# Walking a nanobody across a DUF4830 domain, edit by edit

## The starting design and how it sits

The target is a DUF4830 domain-containing protein from Pseudomonadota, and the binder is a nanobody, a single antibody domain with three variable loops (CDR1 to CDR3) on a framework. Every structure and every outcome below is a computed prediction, and no experiment has tested any of them. Residues are numbered sequentially along each chain shown, not by an antibody scheme.

Target sequence: MKYLVATLLLMLLTSCASLPSPQQAAAADYGSYPSNYEQVVKAYYDNTLKDPSSAQYRDIALPKQFWLGNRFTGAQYGYMVCVTLNAKNSYGAYIGFQTDGLLIRDGVVIQYVPKGDWFGKQMC

Starting nanobody: QVQLVESGGGSVQAGGSLRLSCAASGVTFSDYILGWFRQAPGKQREFVAAISGRTGRTYYADSVKGRFTITRDNAKNTMYLQMDSLKPEDTAVYYCNAYRFRRGQPPSAYWGQGTQVTVSS

Co-folded model of the target and the binder:
């Protein structure tokens, strides 16, 4: 039983993720370039917005190789698309244009970065 | 457990048609973005088509617009890709996919095993 407790404690300690060094990030696998990124972005918001028919897209930037993470979740590698859009909230009012980040890996959105803000750092 | 199973692949001459099916278990399509991707030998996997399970709106890669049609049948928990006017360039393994992302939840993404489509000239 003490080996089970020690093993569980060791697994908890080893579950803390390390952020990549610049060399590790440069060598990482970012997946396929999302050549149809505009359609991936629009499909994402069609599924997630309160009123997707109200969506107004001002800009959908070209995908850039990017990673996101923290010391608890580790790194996610993909292509960041910064998208500027406006849509109605649950009260039927437009919230104003904002720029979000969407991290795309192999054609799917794996992270949403509202207002481009990732733990206080502006990514878009 | 979630499973996606493709079927309907095969060989066809250029100009022909095929209909792919993706049968799902363990997911409710209305929560997901449903899609088809393809991978030719020596190439990266690329987007082909998507349909929002929530709204039914469809999205297509430029290379397949007007030739391919994605549909779903929520009652059968199955989506389809009708492929018309097939070209040798459409030769690939086709994968179905279902994914969603919700703030505060882990991402959920599922892939089928793939079905081969071969278009001969």
């Amino acid at each position: 039983m003490k080996y089970l407790v020690a093993t569980l404690l060791l697994m908890l300690l080893t579950s803390c993720a390390s952020l990549p060094s610049p060399q590790q990030a440069a060598a990482a696998d970012y997946g396929s370039y999302p050549s149809n990124y505009e359609q991936v972005v629009k499909a994402y918001y069609d599924n997630t917005l309160k009123d997707p028919s109200s969506a107004q897209y001002r800009d959908i930037a070209l995908p850039k190789q990017f990673w996101l993470g923290n010391r608890f979740t580790g790194a996610q590698y993909g292509y960041m698309v910064c998208v500027t859009l406006n849509a109605k909230n649950s009260y039927g009012a437009y919230i104003g244009f904002q720029t979000d980040g969407l991290l795309i890996r192999d054609g799917v959105v794996i992270q949403y970065v509202p207002k481009g803000d990732w733990f206080g750092k502006q990514m878009c | 457990q979630v499973q996606l199973v493709e079927s309907g692949g095969g060989s066809v001459q250029a100009g022909g048609s095929l209909r792919l099916s993706c049968a799902a278990s363990g997911v409710t399509f209305s929560d997901y973005i449903l899609g088809w991707f393809r991978q030719a030998p020596g190439k990266q996997r690329e987007f082909v088509a998507a349909i929002s399970g929530r709204t039914g709106r469809t999205y297509y890669a430029d290379s397949v617009k007007g030739r391919f049609t994605i549909t779903r049948d929520n009652a059968k928990n199955t989506m389809y890709l009708q492929m018309d006017s097939l070209k040798p360039e459409d030769t690939a393994v086709y994968y179905c996919n279902a994914y969603r992302f919700r703030r505060g939840q882990p991402p959920s993404a599922y892939w089928g095993q793939g079905t081969q489509v071969t278009v001969s000239s």

In the model, the nanobody lies across a target helix and a neighbouring strand. CDR2 covers the helix: the binder's Ser52, Thr55 and Arg57 gather around the target's Asp46, Arg54 reaches backbone atoms of Asn47, Leu49 and Lys50, and Tyr59 rests on Gln39, Lys42 and Ala43. CDR3 follows the strand, with Tyr99 against Val108 and Val109, and Phe101 against Tyr44, Ile110, Gln111 and Tyr112. Ile33 of CDR1 and the framework residues Phe37, Gln44 and Phe47 complete the contact.

Each variant below is compared with the baseline, meaning the best design so far.

## Tyr99→His/Phe101→Leu

This variant changes two CDR3 residues facing the strand, and the pair is predicted to be beneficial. His99 keeps Val108 but gives up Val109, while Leu101 holds all of Phe101's neighbours and adds Val109. Elsewhere, Gln44 gains a hydrogen bond to the backbone of the target's Tyr33, and Trp111 meets Val108. Leucine is greasy and compact, which plausibly suits this mixed surface, but the pair cannot show which edit helps. Both are carried forward.

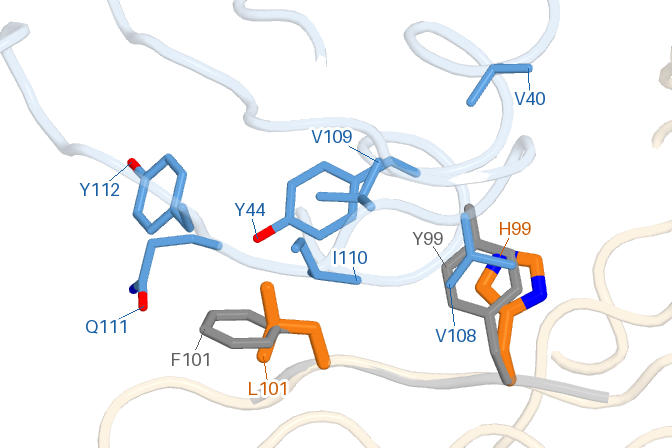
Tyr99→His/Phe101→Leu beside the target's Val108, Val109 and Ile110, with the old side chains in gray, the new ones in orange and the target's residues in blue. Dashes in these pictures mark polar contacts in a single prediction; the text counts only contacts that most of the models share.

## Arg103→Pro

Arg103 sits further along CDR3, and replacing it with proline is predicted to be neutral. Neither side chain has a steady contact with the target in these models, so little is there to be lost or won. The result also suggests that the loop tolerates proline's stiffness here. The baseline keeps Arg103.

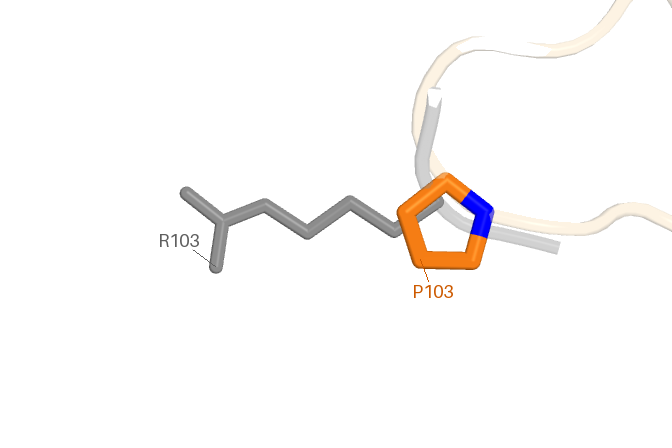
Arg103→Pro, where no target residue lies close enough to be drawn.

## Arg100→Tyr

Arg100 lies between the two strand-facing residues of CDR3. Changing it to tyrosine underperforms the baseline by a wide margin in silico. Arg100 only grazes the target's Asn47, and the model finds no dependable placement for the variant, so there are no new contacts to compare. So slight a contact does not explain so large a loss. Arg100 stays.

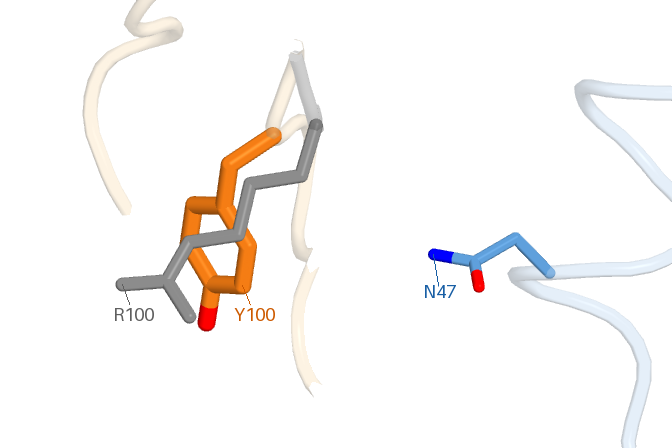
Arg100→Tyr near the target's Asn47.

## Ala109→Pro

Near the end of CDR3, Ala109→Pro is predicted to be strongly deleterious. Alanine has just a passing contact with the target's Val108, and with proline the predicted complex loses its reliable arrangement. Since so little contact is at stake, the likelier cause is proline's rigid ring restricting the backbone, though the contacts cannot confirm this. The baseline retains Ala109.

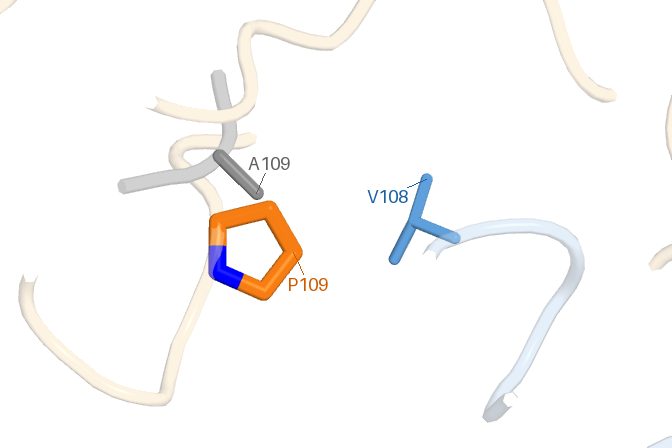
Ala109→Pro near the target's Val108.

## Arg57→Glu

In CDR2, Arg57→Glu swaps a positive charge for a negative one, and it is predicted to be strongly deleterious. Arg57 lies against the target's Asp46 and forms a salt bridge with it. Glutamate would set one negative charge facing another, and repulsion is the probable reason that the model no longer settles on a trustworthy pose. Arg57 remains.

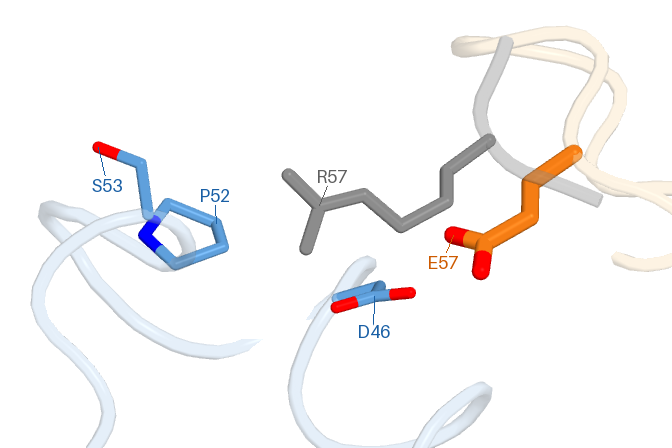
Arg57→Glu facing the target's Asp46, with Pro52 and Ser53 nearby.

## Arg54→Asp

Another CDR2 charge reversal, Arg54→Asp, falls far behind the baseline in silico. The arginine side chain hydrogen-bonds to the backbone of the target's Asp46, Asn47, Leu49 and Lys50, and also lies against Asn47 and Pro52. Aspartate is much shorter and oppositely charged, so it probably cannot replace that spread of contacts. The variant's placement is not reliable enough to show what it does instead. Arg54 is kept.

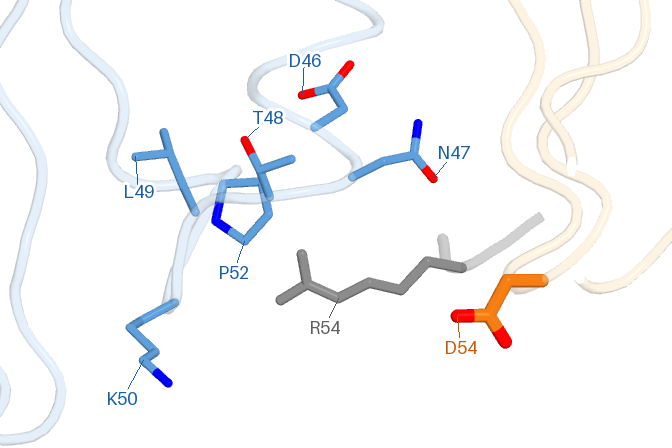
Arg54→Asp among the target's Asp46, Asn47, Leu49, Lys50 and Pro52.

## Tyr59→Gly

Tyr59, at the far end of CDR2, loses its whole side chain in this variant, which is predicted to be strongly deleterious. The tyrosine covers the target's Lys42, Ala43 and Asp46 on the helix. Glycine has no side chain with which to cover anything, a sensible reason for the computed interface to lose its definition. The baseline keeps Tyr59.

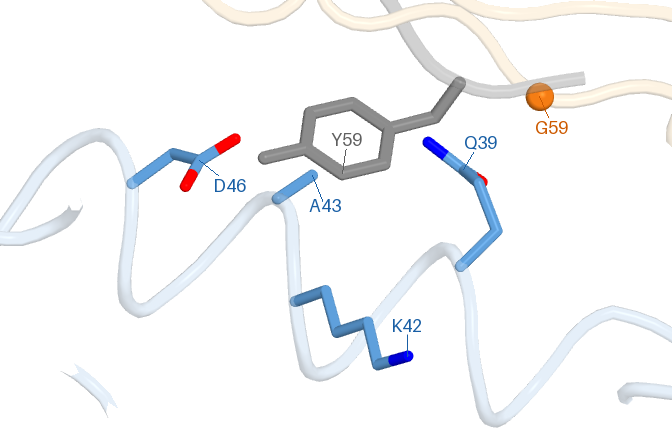
Tyr59→Gly over the target's Gln39, Lys42, Ala43 and Asp46.

## Leu101→Ile

Leu101→Ile exchanges two greasy side chains of equal size but different branching. It still underperforms by a large margin in silico. Isoleucine keeps the target's Tyr44, Val109, Ile110 and Gln111 and loses only Tyr112. At a distance, Phe47 lets go of Gln39 and Val40, and Arg54 loses its bond to the backbone of Asp46, while Ser52 gains one to Asn47. Side-chain shape may matter here, but these modest shifts do not fully account for the drop. Leu101 stays.

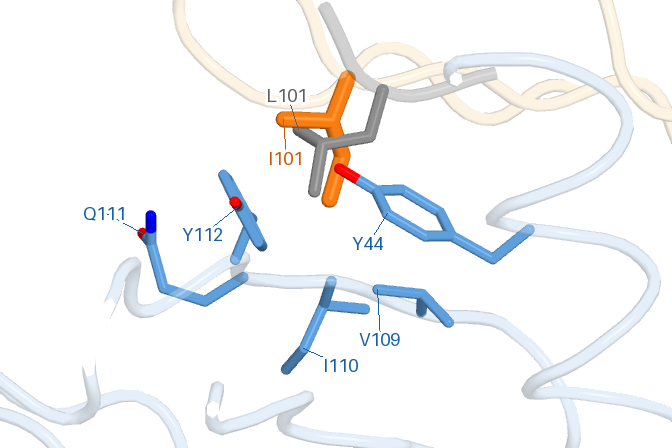
Leu101→Ile against the target's Tyr44, Val109, Ile110, Gln111 and Tyr112.

## Arg57→Ser/Leu101→Ala

This variant shortens one CDR2 and one CDR3 side chain together, and it is predicted to be deleterious, though less severely than the isoleucine variant. Ser57 replaces the salt bridge to the target's Asp46 with a hydrogen bond. Ala101 keeps Val109 and Gln111 but no longer covers Ile110 or Tyr112, and it meets Tyr44 through a backbone hydrogen bond. Several new hydrogen bonds to Asn47 and Gln39 do not make up the difference. Lost greasy surface at 101 is a plausible cause, but the two edits are not separated here. Neither is adopted.

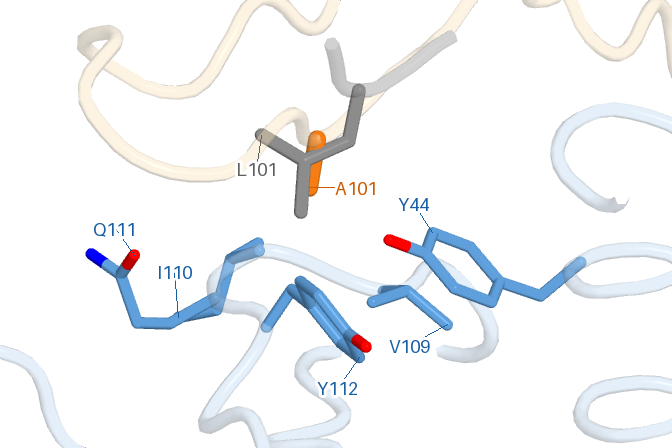
The Leu101→Ala half of the variant, beside the target's Tyr44, Val109, Ile110, Gln111 and Tyr112.

## Pro107→Leu

Pro107 sits late in CDR3, close to the strand. Replacing it with leucine outperforms the baseline in silico. Proline touches only the target's Ile110, whereas Leu107 reaches both Val108 and Ile110. Arg103 now also meets Tyr112, and the backbone of Asp31 bonds to Asn47, although Gln44 loses its bond to the backbone of Tyr33. More greasy contact with a greasy strand is the simplest explanation. Leu107 joins the baseline.

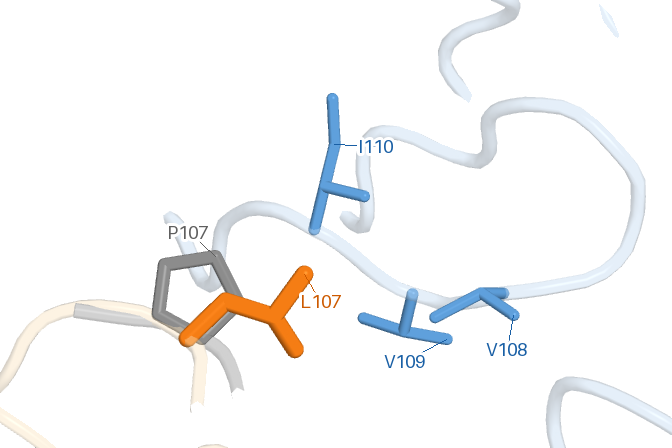
Pro107→Leu beside the target's Val108, Val109 and Ile110.

## Leu101→Met/Arg102→Met

Two neighbouring CDR3 residues become methionine here, and the variant is predicted to be strongly deleterious. Met101 keeps the target's Tyr44, Ile110 and Gln111 but drops Val109 and Tyr112. Arg102, which only brushes Asn47 and Thr48, gives way to a methionine with no steady contact. Methionine's flexible chain may fit less well than leucine, but the loss cannot be assigned to either edit. Leu101 and Arg102 both stay.

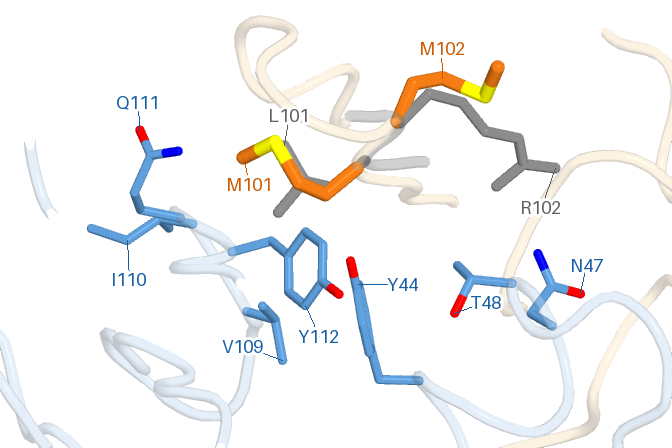
Leu101→Met/Arg102→Met near the target's Tyr44, Asn47, Val109, Ile110 and Tyr112.

## Asp31→His

In CDR1, Asp31→His is predicted to be neutral. The binder's residue 31 hydrogen-bonds to the target's Asn47 through its backbone, and that bond is present with either side chain. An edit that leaves the contacting atoms in place would be expected to change little. Asp31 is retained.

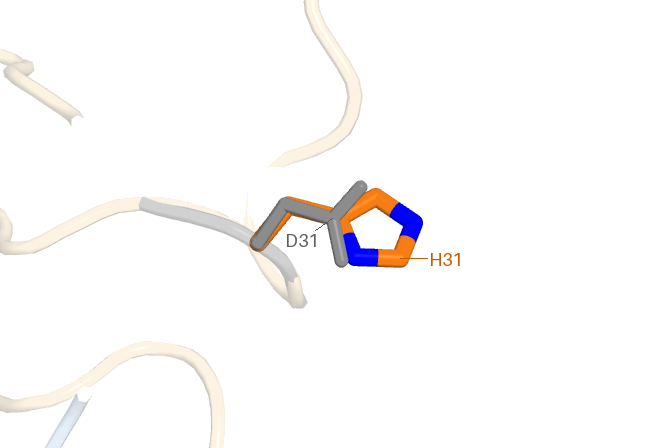
Asp31→His, where no target residue lies close enough to be drawn.

## His99→Tyr

This edit restores the starting residue at position 99, now alongside Leu101 and Leu107, and it is predicted to be beneficial. Tyr99 covers both Val108 and Val109 of the target, where His99 covers Val108 alone. Ile33 gains Tyr44, and Gln44 recovers its bond to the backbone of Tyr33. Arg103 trades Tyr112 for Pro114, and Leu107 gives up Val108 but keeps Ile110. Tyrosine's larger aromatic side chain likely covers the valines better. Tyr99 returns to the baseline.

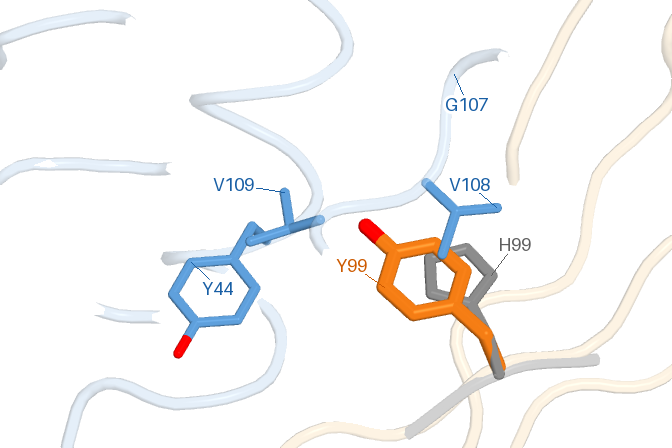
His99→Tyr against the target's Val108 and Val109, with Tyr44 and Gly107 nearby.

## Thr55→Val/Asn97→His

One CDR2 edit and one at the base of CDR3 make a variant predicted to be neutral. Val55 still rests on the target's Asp46 but cannot keep threonine's hydrogen bond to it. His97, like Asn97, merely skims Val108. Phe47 gains Asp106 and Gly107, while Ile33 loses Tyr44 and Asn47, so gains and losses may roughly cancel. The individual effects remain unknown, and the baseline is unchanged.

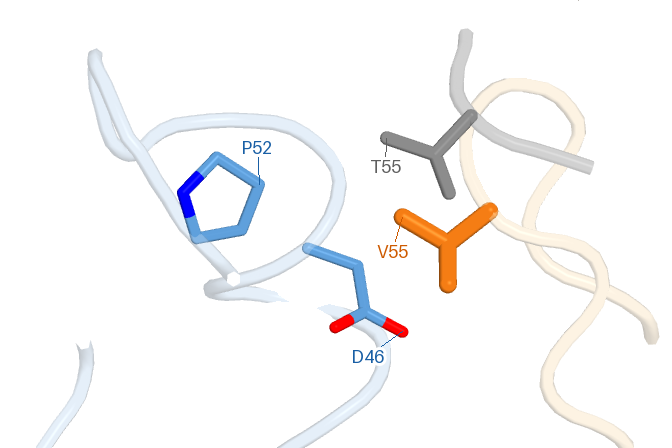
The Thr55→Val half of the variant, beside the target's Asp46 and Pro52.

## Tyr99→Val

Tyr99→Val puts a small aliphatic side chain where the aromatic one was, and it underperforms the baseline in silico. Val99 keeps the target's Val108 but loses Val109, and Gln44 again loses its bond to the backbone of Tyr33. Arg103 does regain Tyr112. Valine is greasy enough for this surface, so its smaller size is the likelier shortcoming. Tyr99 stays.

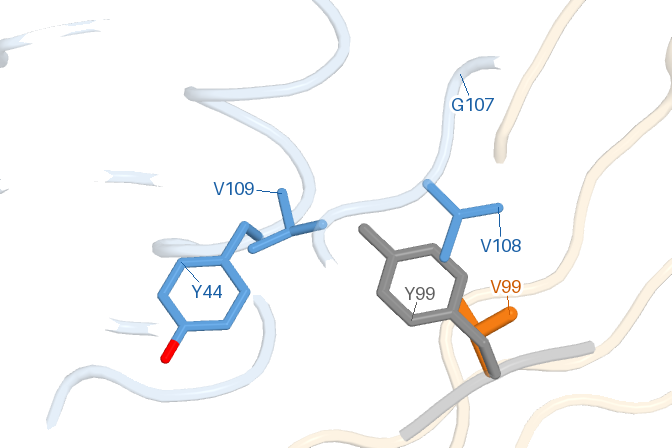
Tyr99→Val beside the target's Val108 and Val109, with Tyr44 and Gly107 nearby.

## Leu101→Tyr

At position 101, a large aromatic residue is predicted to be deleterious. Tyr101 keeps the target's Tyr44 and Val109, adds Thr48 and bonds to the backbone of Val109, but it leaves Ile110, Gln111 and Tyr112. Gly104 and Gln105 pick up new hydrogen bonds, while Ile33, Gln44 and Tyr99 each lose a contact. The bulkier, more polar side chain probably cannot occupy leucine's place. Leu101 remains.

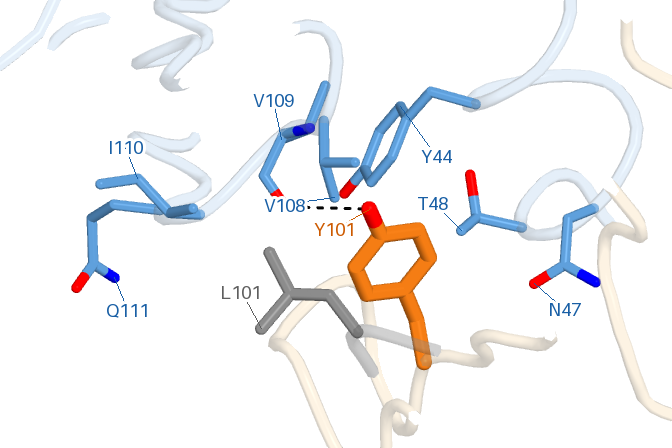
Leu101→Tyr among the target's Tyr44, Thr48, Val109, Ile110 and Gln111.

## Ser52→Asp

In CDR2, Ser52→Asp is predicted to be strongly deleterious. Serine is small and neutral, and it hydrogen-bonds to the target's Asp46. Aspartate brings a negative charge to a negative partner, so repulsion is a reasonable explanation for the model's failure to find a dependable arrangement. The baseline keeps Ser52.

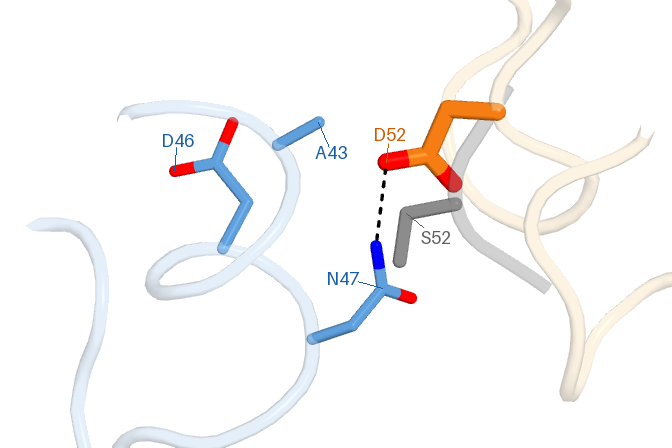
Ser52→Asp facing the target's Asp46, with Ala43 and Asn47 nearby.

## Arg57→Ser

Tested alone, Arg57→Ser is predicted to be neutral. Ser57 exchanges the salt bridge with the target's Asp46 for a hydrogen bond, and Arg54 loses its contact with Pro52. A small polar residue seems to be an adequate partner for Asp46, which suggests that the harm from glutamate at this position comes from its negative charge more than from the missing salt bridge. Arg57 stays in the baseline.

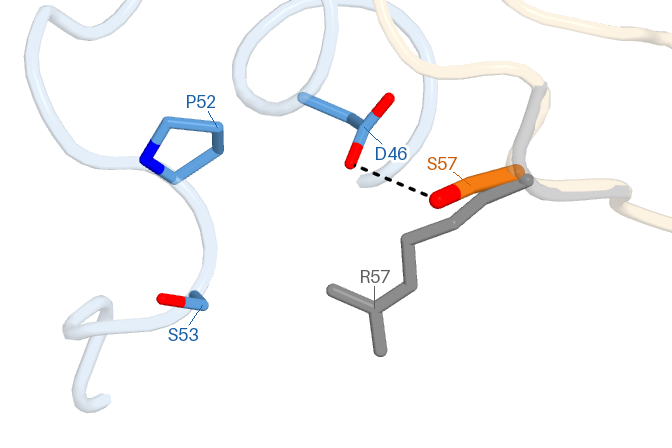
Arg57→Ser beside the target's Asp46, Pro52 and Ser53.

## The best design

The best design carries two net changes from the start, Phe101→Leu and Pro107→Leu, with Tyr99 back in its original place. It is predicted to outperform the starting design by a large margin.

Final nanobody: QVQLVESGGGSVQAGGSLRLSCAASGVTFSDYILGWFRQAPGKQREFVAAISGRTGRTYYADSVKGRFTITRDNAKNTMYLQMDSLKPEDTAVYYCNAYRLRRGQPLSAYWGQGTQVTVSS

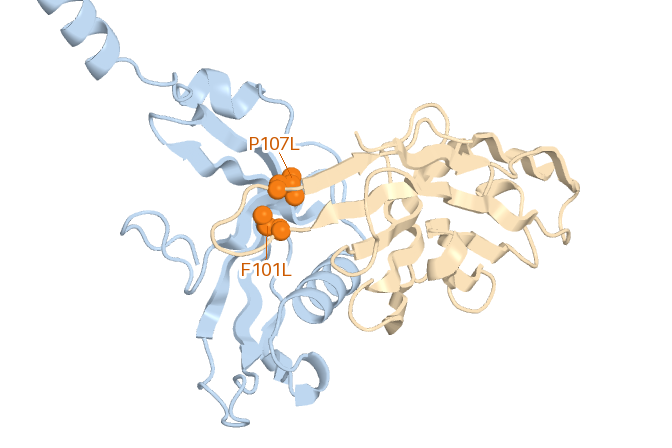
The whole final complex, with the target in pale blue, the binder in pale orange and the side chains that differ from the start as orange spheres.

## What this target wants from a binder

The predictions favor a binder that treats the helix and the strand differently. Around the target's Asp46, CDR2 needs side chains that are neutral or positive and can hydrogen-bond. Ser52 and Arg57 fit that description, and serine also serves at 57, but an acid at either position is predicted to be very costly. Thr55 is less clear, since its valine edit was tested only with a second change. Arg54 should keep its long reach to the target's backbone, and Tyr59 its broad cover of the helix. Only one replacement was tried at each, so other residues remain open.

Along the strand, the need is for greasy side chains of the right size. Position 101 favors leucine: isoleucine, tyrosine and, in paired variants, alanine and methionine all fare worse. Its advantage over the original phenylalanine is less certain, because that edit arrived together with Tyr99→His. Position 99 favors tyrosine over histidine and valine, with both target valines covered. Position 107 favors leucine over proline.

Contacts are not the whole story. Arg100 and Ala109 scarcely meet the target, yet the single replacement tried at each is predicted to be very harmful, so both are best left alone. Position 31 tolerates histidine, and 103 tolerated proline before its arginine gained contacts with the target's Tyr112 and Pro114, so that edit would need a fresh look in the final design.